Side-chain swaps in a nanobody against a helix-hairpin-helix protein

The target is a helix-hairpin-helix domain-containing protein from Brachymonas.

Target sequence: MSPALGPSVFPDAERERLLALKGVGPAVLLRLEQTGHAPLAALVGADPVEIVAEIADLMRSSCWKNNPHAIRAIGSAIDLANLQHEEGQA

Starting nanobody, numbered sequentially along the chain: QVQLAESGGGLVQAGGSLRLSCAASGRDVEYRRMGWFRQAPGKERDFVAGINVRDGSTYYADSVKGRFTITRDNYKNTLYLQMDSLKPEDTAVYYCKGSYKRYLTGSRGFVWGQGTLVTVSS

Predicted complex (target, then binder):
Amino acid sequence: MSPALGPSVFPDAERERLLALKGVGPAVLLRLEQTGHAPLAALVGADPVEIVAEIADLMRSSCWKNNPHAIRAIGSAIDLANLQHEEGQA
Amino acid sequence: QVQLAESGGGLVQAGGSLRLSCAASGRDVEYRRMGWFRQAPGKERDFVAGINVRDGSTYYADSVKGRFTITRDNYKNTLYLQMDSLKPEDTAVYYCKGSYKRYLTGSRGFVWGQGTLVTVSS
């Protein structure tokens, strides 16, 4: 369609599970969506430091880069994604 | 000059096959994760398949498991998506994405390709 297509999004069920994680709020989800890390399957096997750096580049800001709180939050999202992937393998 | 260039899209009948290619450039970067995404008209961009460059681990969306295969040729630095048993719902623009780290500085980034259209007719 057009170049103005939106980012990928988390389905409501995944969004609910993600928001239950410590440090994972709507802003974290938005940034994951904007950098192509939705749905959860897109996070399987990811490195949280790499994702935080991608988000910092998107925002043109170093606030996220190497931020330990951001790294921990993204890591939790990745752990959830890995768990969901393992469940789907069965 | 980090770039991804997709090719291989086209029109195919349901049940058919296509192979997409994504040529990755940039000698001064190490690609870390690469993947395929797609966006159908009126829908959000969805994950299709991914690969971890270092250990070769692959990951698939449930909707394509068993039908699509992601592979990478390390020598050519080219990512492939073999699409078999295609269905009309696979119709979308397919995008290649690569996450990378620059060797000299350690700076990380990502890059999207411009996309290649796949149309699956019934």
């Amino acid at each position: 369609m057009s170049p103005a297509l939106g980012p990928s999004v988390f389905p409501d069920a995944e969004r609910e599970r993600l928001l239950a994680l410590k440090g994972v709020g709507p802003a974290v989800l938005l940034r994951l969506e904007q950098t192509g890390h939705a749905p959860l399957a897109a996070l399987v096997g990811a490195d949280p430091v790499e994702i935080v750096a991608e988000i910092a580049d998107l925002m043109r800001s170093s606030c996220w880069k190497n931020n330990p709180h951001a790294i921990r939050a993204i890591g939790s999202a990745i752990d959830l994604a890995n768990l969901q992937h393992e469940e789907g393998q069965a | 000059q980090v770039q991804l260039a997709e090719s291989g899209g086209g029109l195919v009948q349901a049940g058919g096959s296509l192979r997409l290619s994504c040529a990755a450039s940039g000698r001064d970067v190490e690609y870390r994760r690469m993947g395929w995404f797609r966006q159908a008209p009126g829908k959000e961009r969805d994950f299709v398949a991914g690969i971890n460059v270092r250990d070769g681990s692959t990951y698939y969306a449930d909707s394509v498991k068993g039908r699509f295969t992601i592979t990478r040729d390390n020598y050519k630095n080219t990512l492939y998506l073999q699409m078999d048993s295609l269905k009309p719902e696979d119709t979308a623009v397919y995008y290649c994405k690569g996450s990378y780290k620059r060797y000299l500085t350690g700076s990380r980034g990502f890059v999207w390709g411009q996309g290649t259209l796949v149309t699956v007719s019934s």

All structures and effects on binding here are computed, so they are plausible estimates rather than measurements.

The first variant makes two swaps in the nanobody, Y59F and R108H. Tyr59 in CDR2 rests against target Val44 and His85, and Arg108 in CDR3 against target Val49, Glu50 and Ala53. The variant is a better predicted binder and becomes the current lead. Phe59 now touches target Ala42 and Val44, while His108 lies along target Glu50, Ala53 and Glu54. A ring without a hydroxyl may suit the nonpolar Ala42 and Val44, though either swap could be responsible.

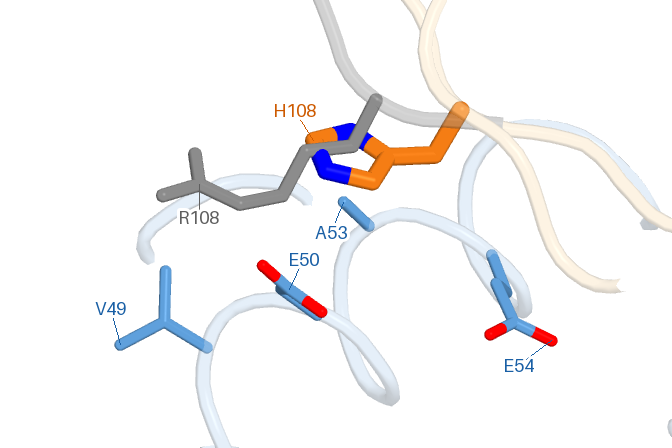
R108H, with the old side chain gray, the new one orange, and target Val49, Glu50, Ala53 and Glu54 blue. In every panel, a dashed line is a polar contact in that particular model; the text counts only contacts that most of the models share.

Next come R33T and N52D. Arg33 in CDR1 hydrogen-bonds to the target backbone at Ala42, Val44 and Gly45 and leans on Ala46, while Asn52 in CDR2 only grazes Val44 and Gly45. The result is a large predicted loss, with no reliable placement of the nanobody. Threonine is probably too short to replace arginine's bonds.

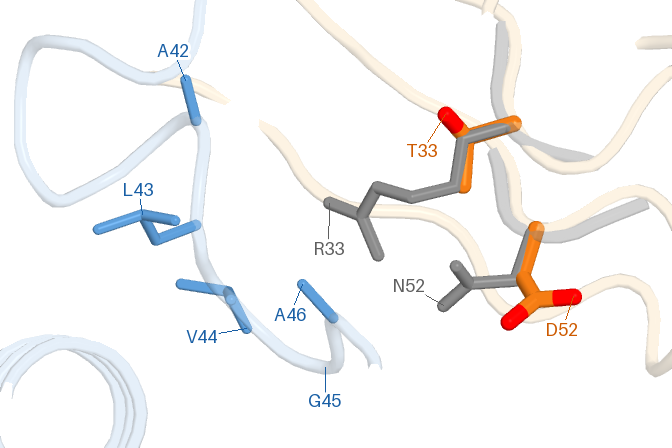
R33T and N52D, overlaid on the earlier pose beside target residues Ala42 to Ala46.

H108E and G109E change CDR3, where His108 lies along the helix carrying target Glu50 and Glu54, and Gly109 skims target Glu54 and Asp57. The pair is predicted to impair binding severely. No dependable complex emerges, but two added carboxylates could well be repelled by this acidic stretch.

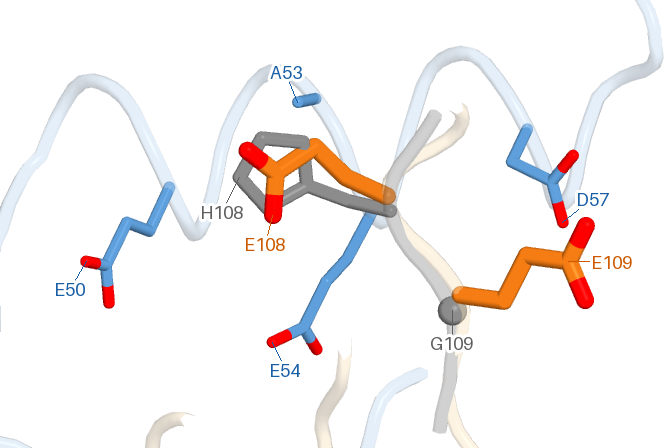
H108E and G109E with target Glu50, Ala53, Glu54 and Asp57.

R32Y and R102Y replace two arginines. Arg32 in CDR1 forms a salt bridge with target Glu50, whereas Arg102 in CDR3 has no lasting contact. This brings a predicted gain, and both swaps join the current lead. Tyr32 rests on target Glu50 and hydrogen-bonds to Glu54. Nanobody Arg54 takes over the salt bridge, His108 leaves Glu50, and nanobody Lys65 bonds to target Gln89. Tyrosine may help by engaging both glutamates while another arginine supplies the charge, although R102Y could also contribute.

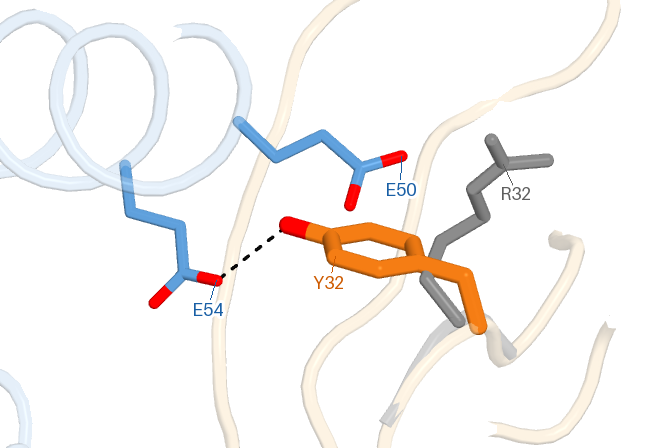
R32Y with target Glu50 and Glu54.

R54F replaces the CDR2 arginine now paired with target Glu50, and F110I replaces a CDR3 ring that touches target Thr35 and Leu58. This variant is a much poorer predicted binder, and its position on the target is uncertain. Phenylalanine cannot form the salt bridge, and branched isoleucine may fit badly where a flat ring sat.

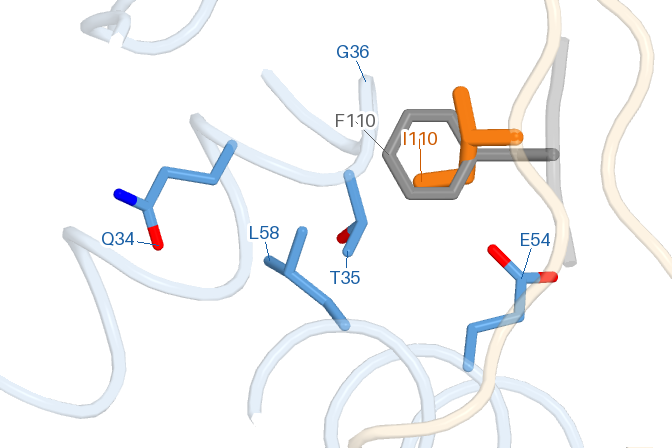
F110I, overlaid on the earlier pose near target Thr35, Glu54 and Leu58.

The next variant combines R33G, at the arginine that bonds to the target backbone, with F110Y, at the ring against target Thr35 and Leu58. Predicted binding falls sharply, and no trustworthy arrangement is found. Glycine removes the bonding side chain altogether, which could explain the loss whether or not Tyr110 is tolerated.

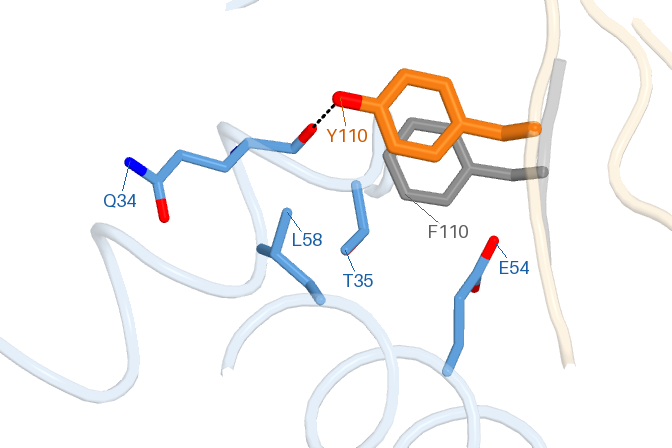
F110Y with target Gln34, Thr35, Glu54 and Leu58.

N52R and F110R put arginines in place of Asn52, at the edge of target Val44 and Gly45, and Phe110, on target Thr35 and Leu58. A large predicted loss follows. The geometry is unresolved, but arginine may crowd the first site or bring unwanted charge to the partly nonpolar second.

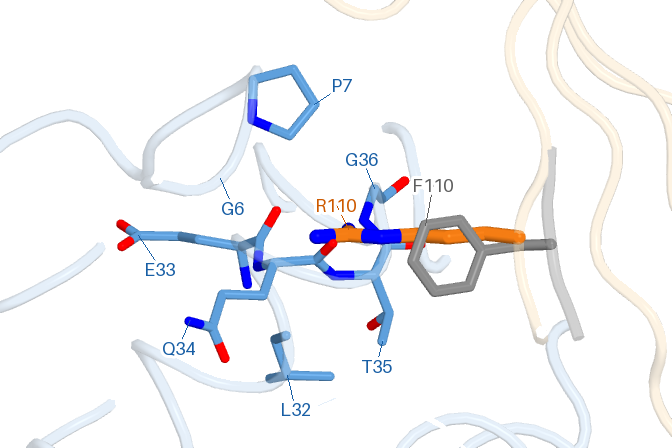
F110R, overlaid on the earlier pose near target Glu33, Gln34 and Thr35.

Y32R and F59Y restore two starting residues. In the current lead, Tyr32 engages target Glu50 and Glu54, and Phe59 touches target Val44. The reversal is predicted to impair binding greatly. Tyr59 still touches Val44 and Arg32 regains its salt bridge to Glu50, but the bond to Glu54 goes, as do the links made by nanobody Arg54 and Lys65. The two arginines seem to compete for one glutamate. Because Tyr102 remains, it evidently cannot sustain the earlier gains alone.

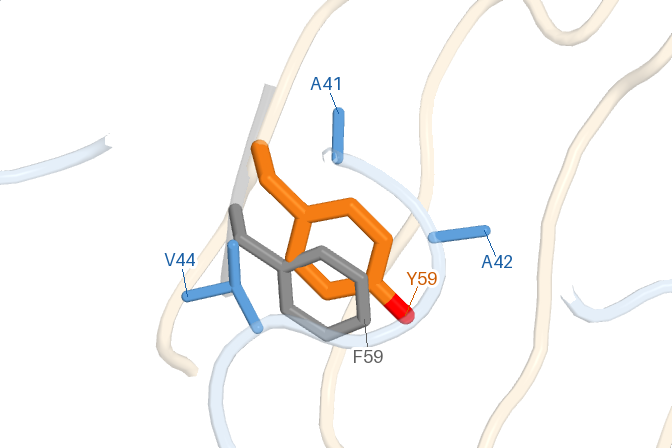
F59Y with target Ala41, Ala42 and Val44.

R33F and F110H revisit Arg33, on the target loop around Val44, and Phe110, beside target Thr35 and Leu58. The variant is a far poorer predicted binder and cannot be placed with confidence. A phenyl ring cannot donate arginine's hydrogen bonds, and histidine may be too polar at position 110.

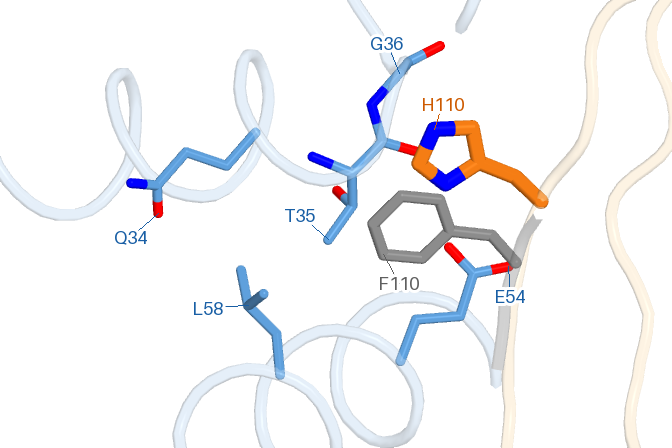
F110H with target Gln34, Thr35 and Leu58.

In N52Y and S99N, the residues replaced are Asn52, which brushes target Val44 and Gly45, and Ser99 in CDR3, which hydrogen-bonds to target Glu54. The predicted loss is large, leaving no reliable contacts to inspect. Both side chains grow, so crowding is one possible cause.

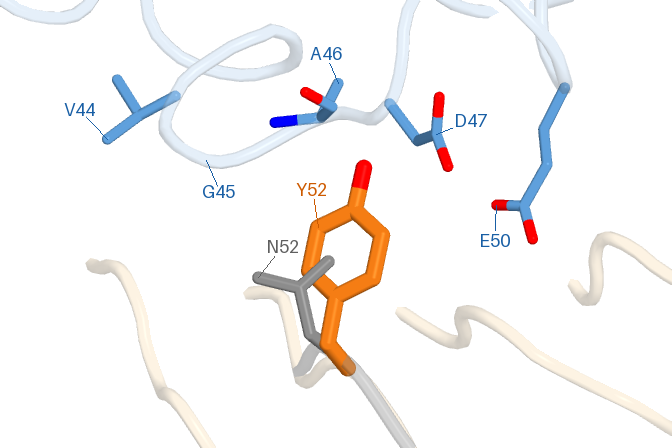
N52Y with target Val44, Gly45, Ala46, Asp47 and Glu50.

Y31W and S99D alter Tyr31 in CDR1, which has no consistent target contact, and the same Ser99 that bonds to target Glu54. Together they are predicted to improve binding, and the variant becomes the current lead. Trp31 also lacks a steady contact, while Asp99 sits against Glu54 despite their like charges. Elsewhere, nanobody Arg45 bonds to the backbone of target Gly6, and His108 regains target Glu50. A small adjustment of the whole interface may be involved, but the contacts at the swapped positions do not explain the gain.

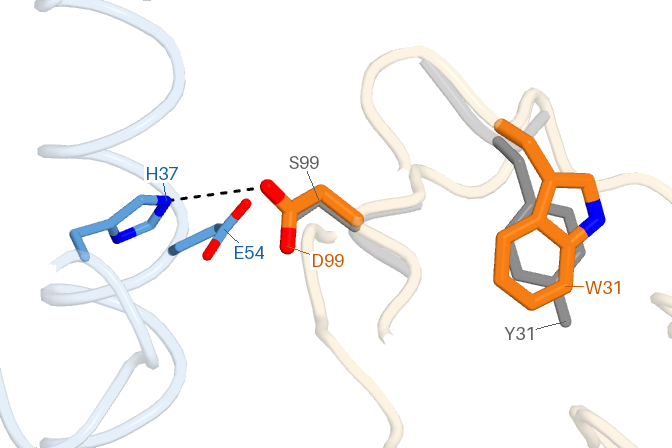
S99D and Y31W with target His37 and Glu54.

Y32N and R33Y change neighbors in CDR1. Tyr32 engages target Glu50 and Glu54, and Arg33 bonds to the backbone of target Ala42 and Val44. The result is a much poorer predicted binder with no well-defined pose. Asparagine probably cannot span both glutamates, and tyrosine offers one hydroxyl where arginine has several hydrogen-bond donors.

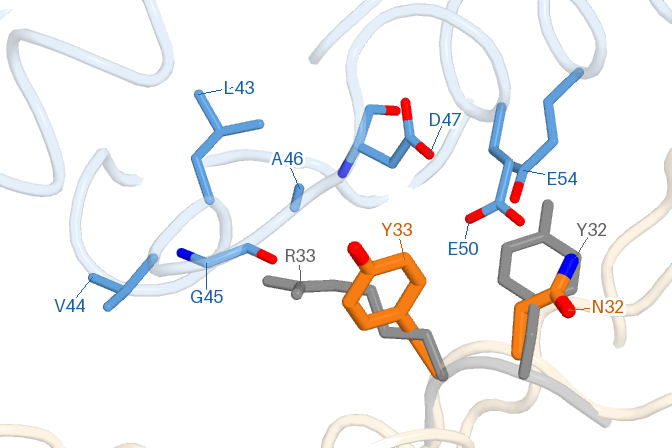
R33Y and Y32N, overlaid on the earlier pose near target Val44, Ala46, Glu50 and Glu54.

F59Y and D99W enlarge Phe59, on target Ala42 and Val44, and Asp99, against target Glu54. They bring a large predicted loss. Tyr59 now touches target Val44 and Gly45, Trp99 reaches target His37 and Ala42, and the nanobody shifts. Its Phe110 gains target Gly36, but Arg33 loses its bond to Val44, and framework contacts with target Ser8 and Val9 disappear. The bulky indole may push the partners out of register.

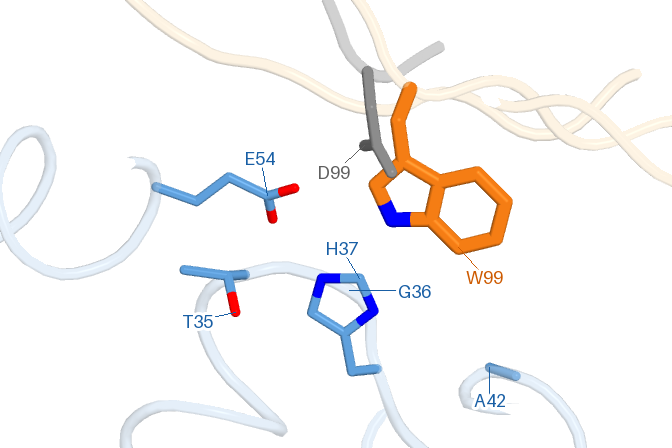
D99W with target His37, Ala42 and Glu54.

F59L is paired with G109D, changing the ring on target Ala42 and Val44 and the glycine that lightly touches target Glu54. Binding is predicted to suffer badly, and the complex is poorly defined. Leucine may cover the nonpolar patch less well, while aspartate again adds negative charge at position 109 and removes glycine's flexibility.

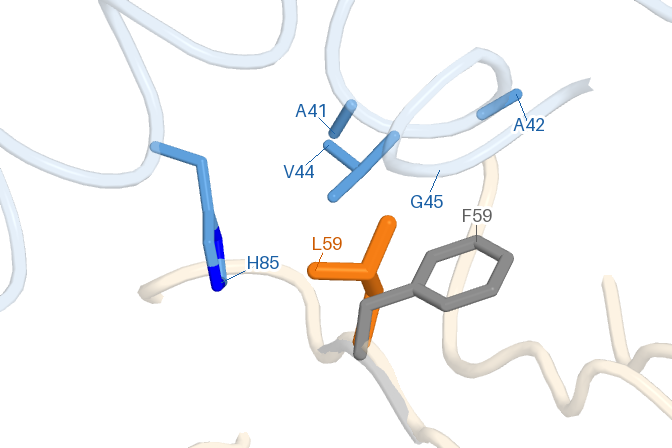
F59L, overlaid on the earlier pose near target Ala42, Val44 and His85.

Y32R and F59Y are now tried with Trp31 and Asp99 present. Beforehand, Tyr32 contacts target Glu50 and Glu54, and Phe59 covers target Ala42 and Val44. Once more the predicted loss is large. Arg32 pairs with Glu50 while nanobody Arg54 loses that bridge, Tyr59 trades Ala42 for target Gly45, and nanobody Phe37 leaves target Ser8. The repeated exchange supports the idea that the arginines compete.

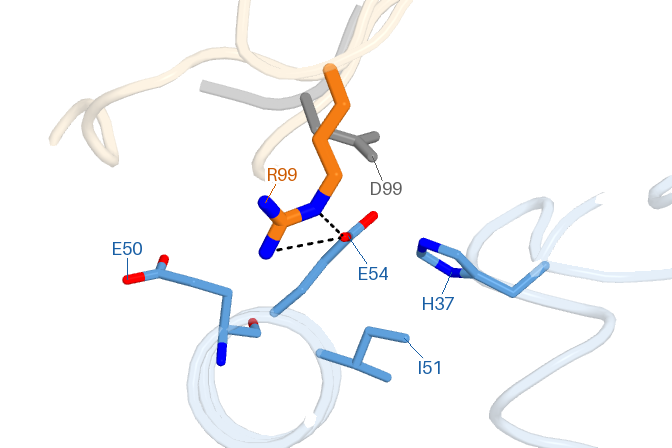
D99R with target His37, Glu50, Ile51 and Glu54.

The glutamate pair is also probed by a variant that comes just before that repeat, R54G with D99R. In the same current lead, nanobody Arg54 bridges to target Glu50 and Asp99 lies against target Glu54. These swaps are predicted to impair binding strongly, and no credible pose results. Although Arg99 would complement Glu54 in charge, its bulk or the missing bridge may outweigh any attraction.

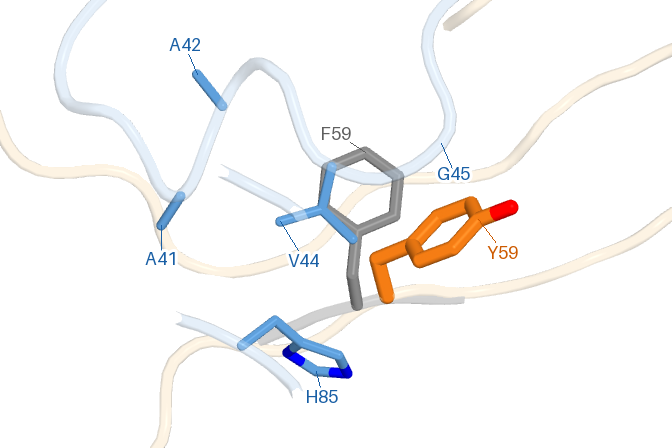
F59Y with target Ala42, Val44, Gly45 and His85.

Y32F removes the hydroxyl from the tyrosine bonded to target Glu54, and F59P replaces the ring on target Ala42 and Val44. This is a far poorer predicted binder. Phe32 touches both glutamates without the hydrogen bond, and Pro59 keeps only Val44. Nanobody Asn52 gains a bond to the backbone of target Gly45, while Phe37 loses target Ser8. The missing hydroxyl and reduced nonpolar contact may both matter.

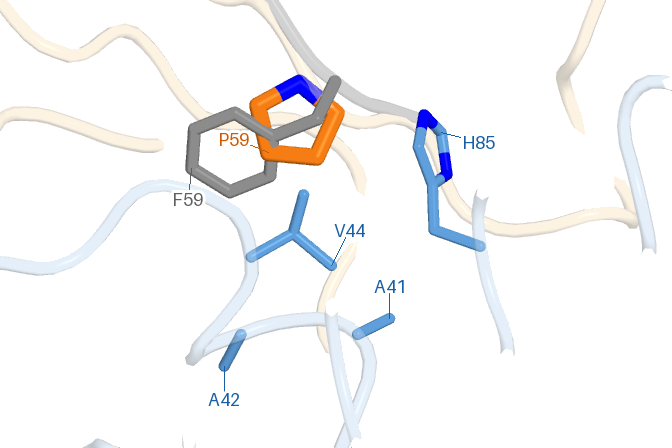
F59P with target Ala41, Ala42, Val44 and His85.

F59P is then combined with S107E, changing the same ring and a CDR3 serine that just reaches target Asp57. The predicted loss is clear but smaller. Pro59 again touches only target Val44, and Glu107 stays marginal to Asp57. The milder result suggests that the Tyr32 hydroxyl is useful, though S107E blurs the comparison.

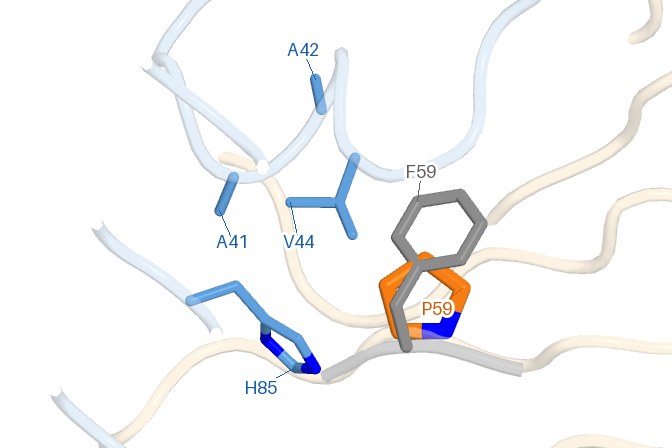
F59P beside target Ala41, Ala42, Val44 and His85.

The best design overall carries Y31W, R32Y, Y59F, S99D, R102Y and R108H, and is a far better predicted binder than the start, with a confidently modelled interface.

Final sequence: QVQLAESGGGLVQAGGSLRLSCAASGRDVEWYRMGWFRQAPGKERDFVAGINVRDGSTFYADSVKGRFTITRDNYKNTLYLQMDSLKPEDTAVYYCKGDYKYYLTGSHGFVWGQGTLVTVSS

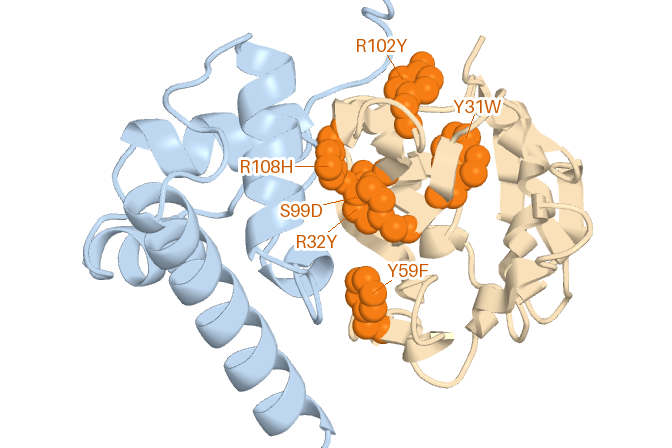
The final complex, with the target pale blue, the nanobody pale orange and side chains that differ from the start as orange spheres.

Against the target's acidic helix, the predictions favor a nanobody with Tyr32 to touch Glu50 and hydrogen-bond to Glu54, Arg54 to supply the salt bridge, and His108 lying alongside. Around target Ala42 and Val44, they favor the long hydrogen-bond donor Arg33 and the nonpolar ring of Phe59. Nanobody Phe110 and Lys97 hold target Thr35, and framework residues, including Phe37, Arg45 and Phe47, cover the target's N-terminal segment and the patch around Ala42. Lys97 and the framework are never varied.

The predictions disfavor replacing Arg33, Arg54 or Phe110, restoring arginine at 32, adding bulk at 52 or 99, and placing acids at 108 or 109. Charge alone is an unreliable guide, since Asp99 is accommodated beside a target glutamate. Every variant changes two residues, so these preferences are firmest where several different pairings agree, as at positions 33, 59 and 110.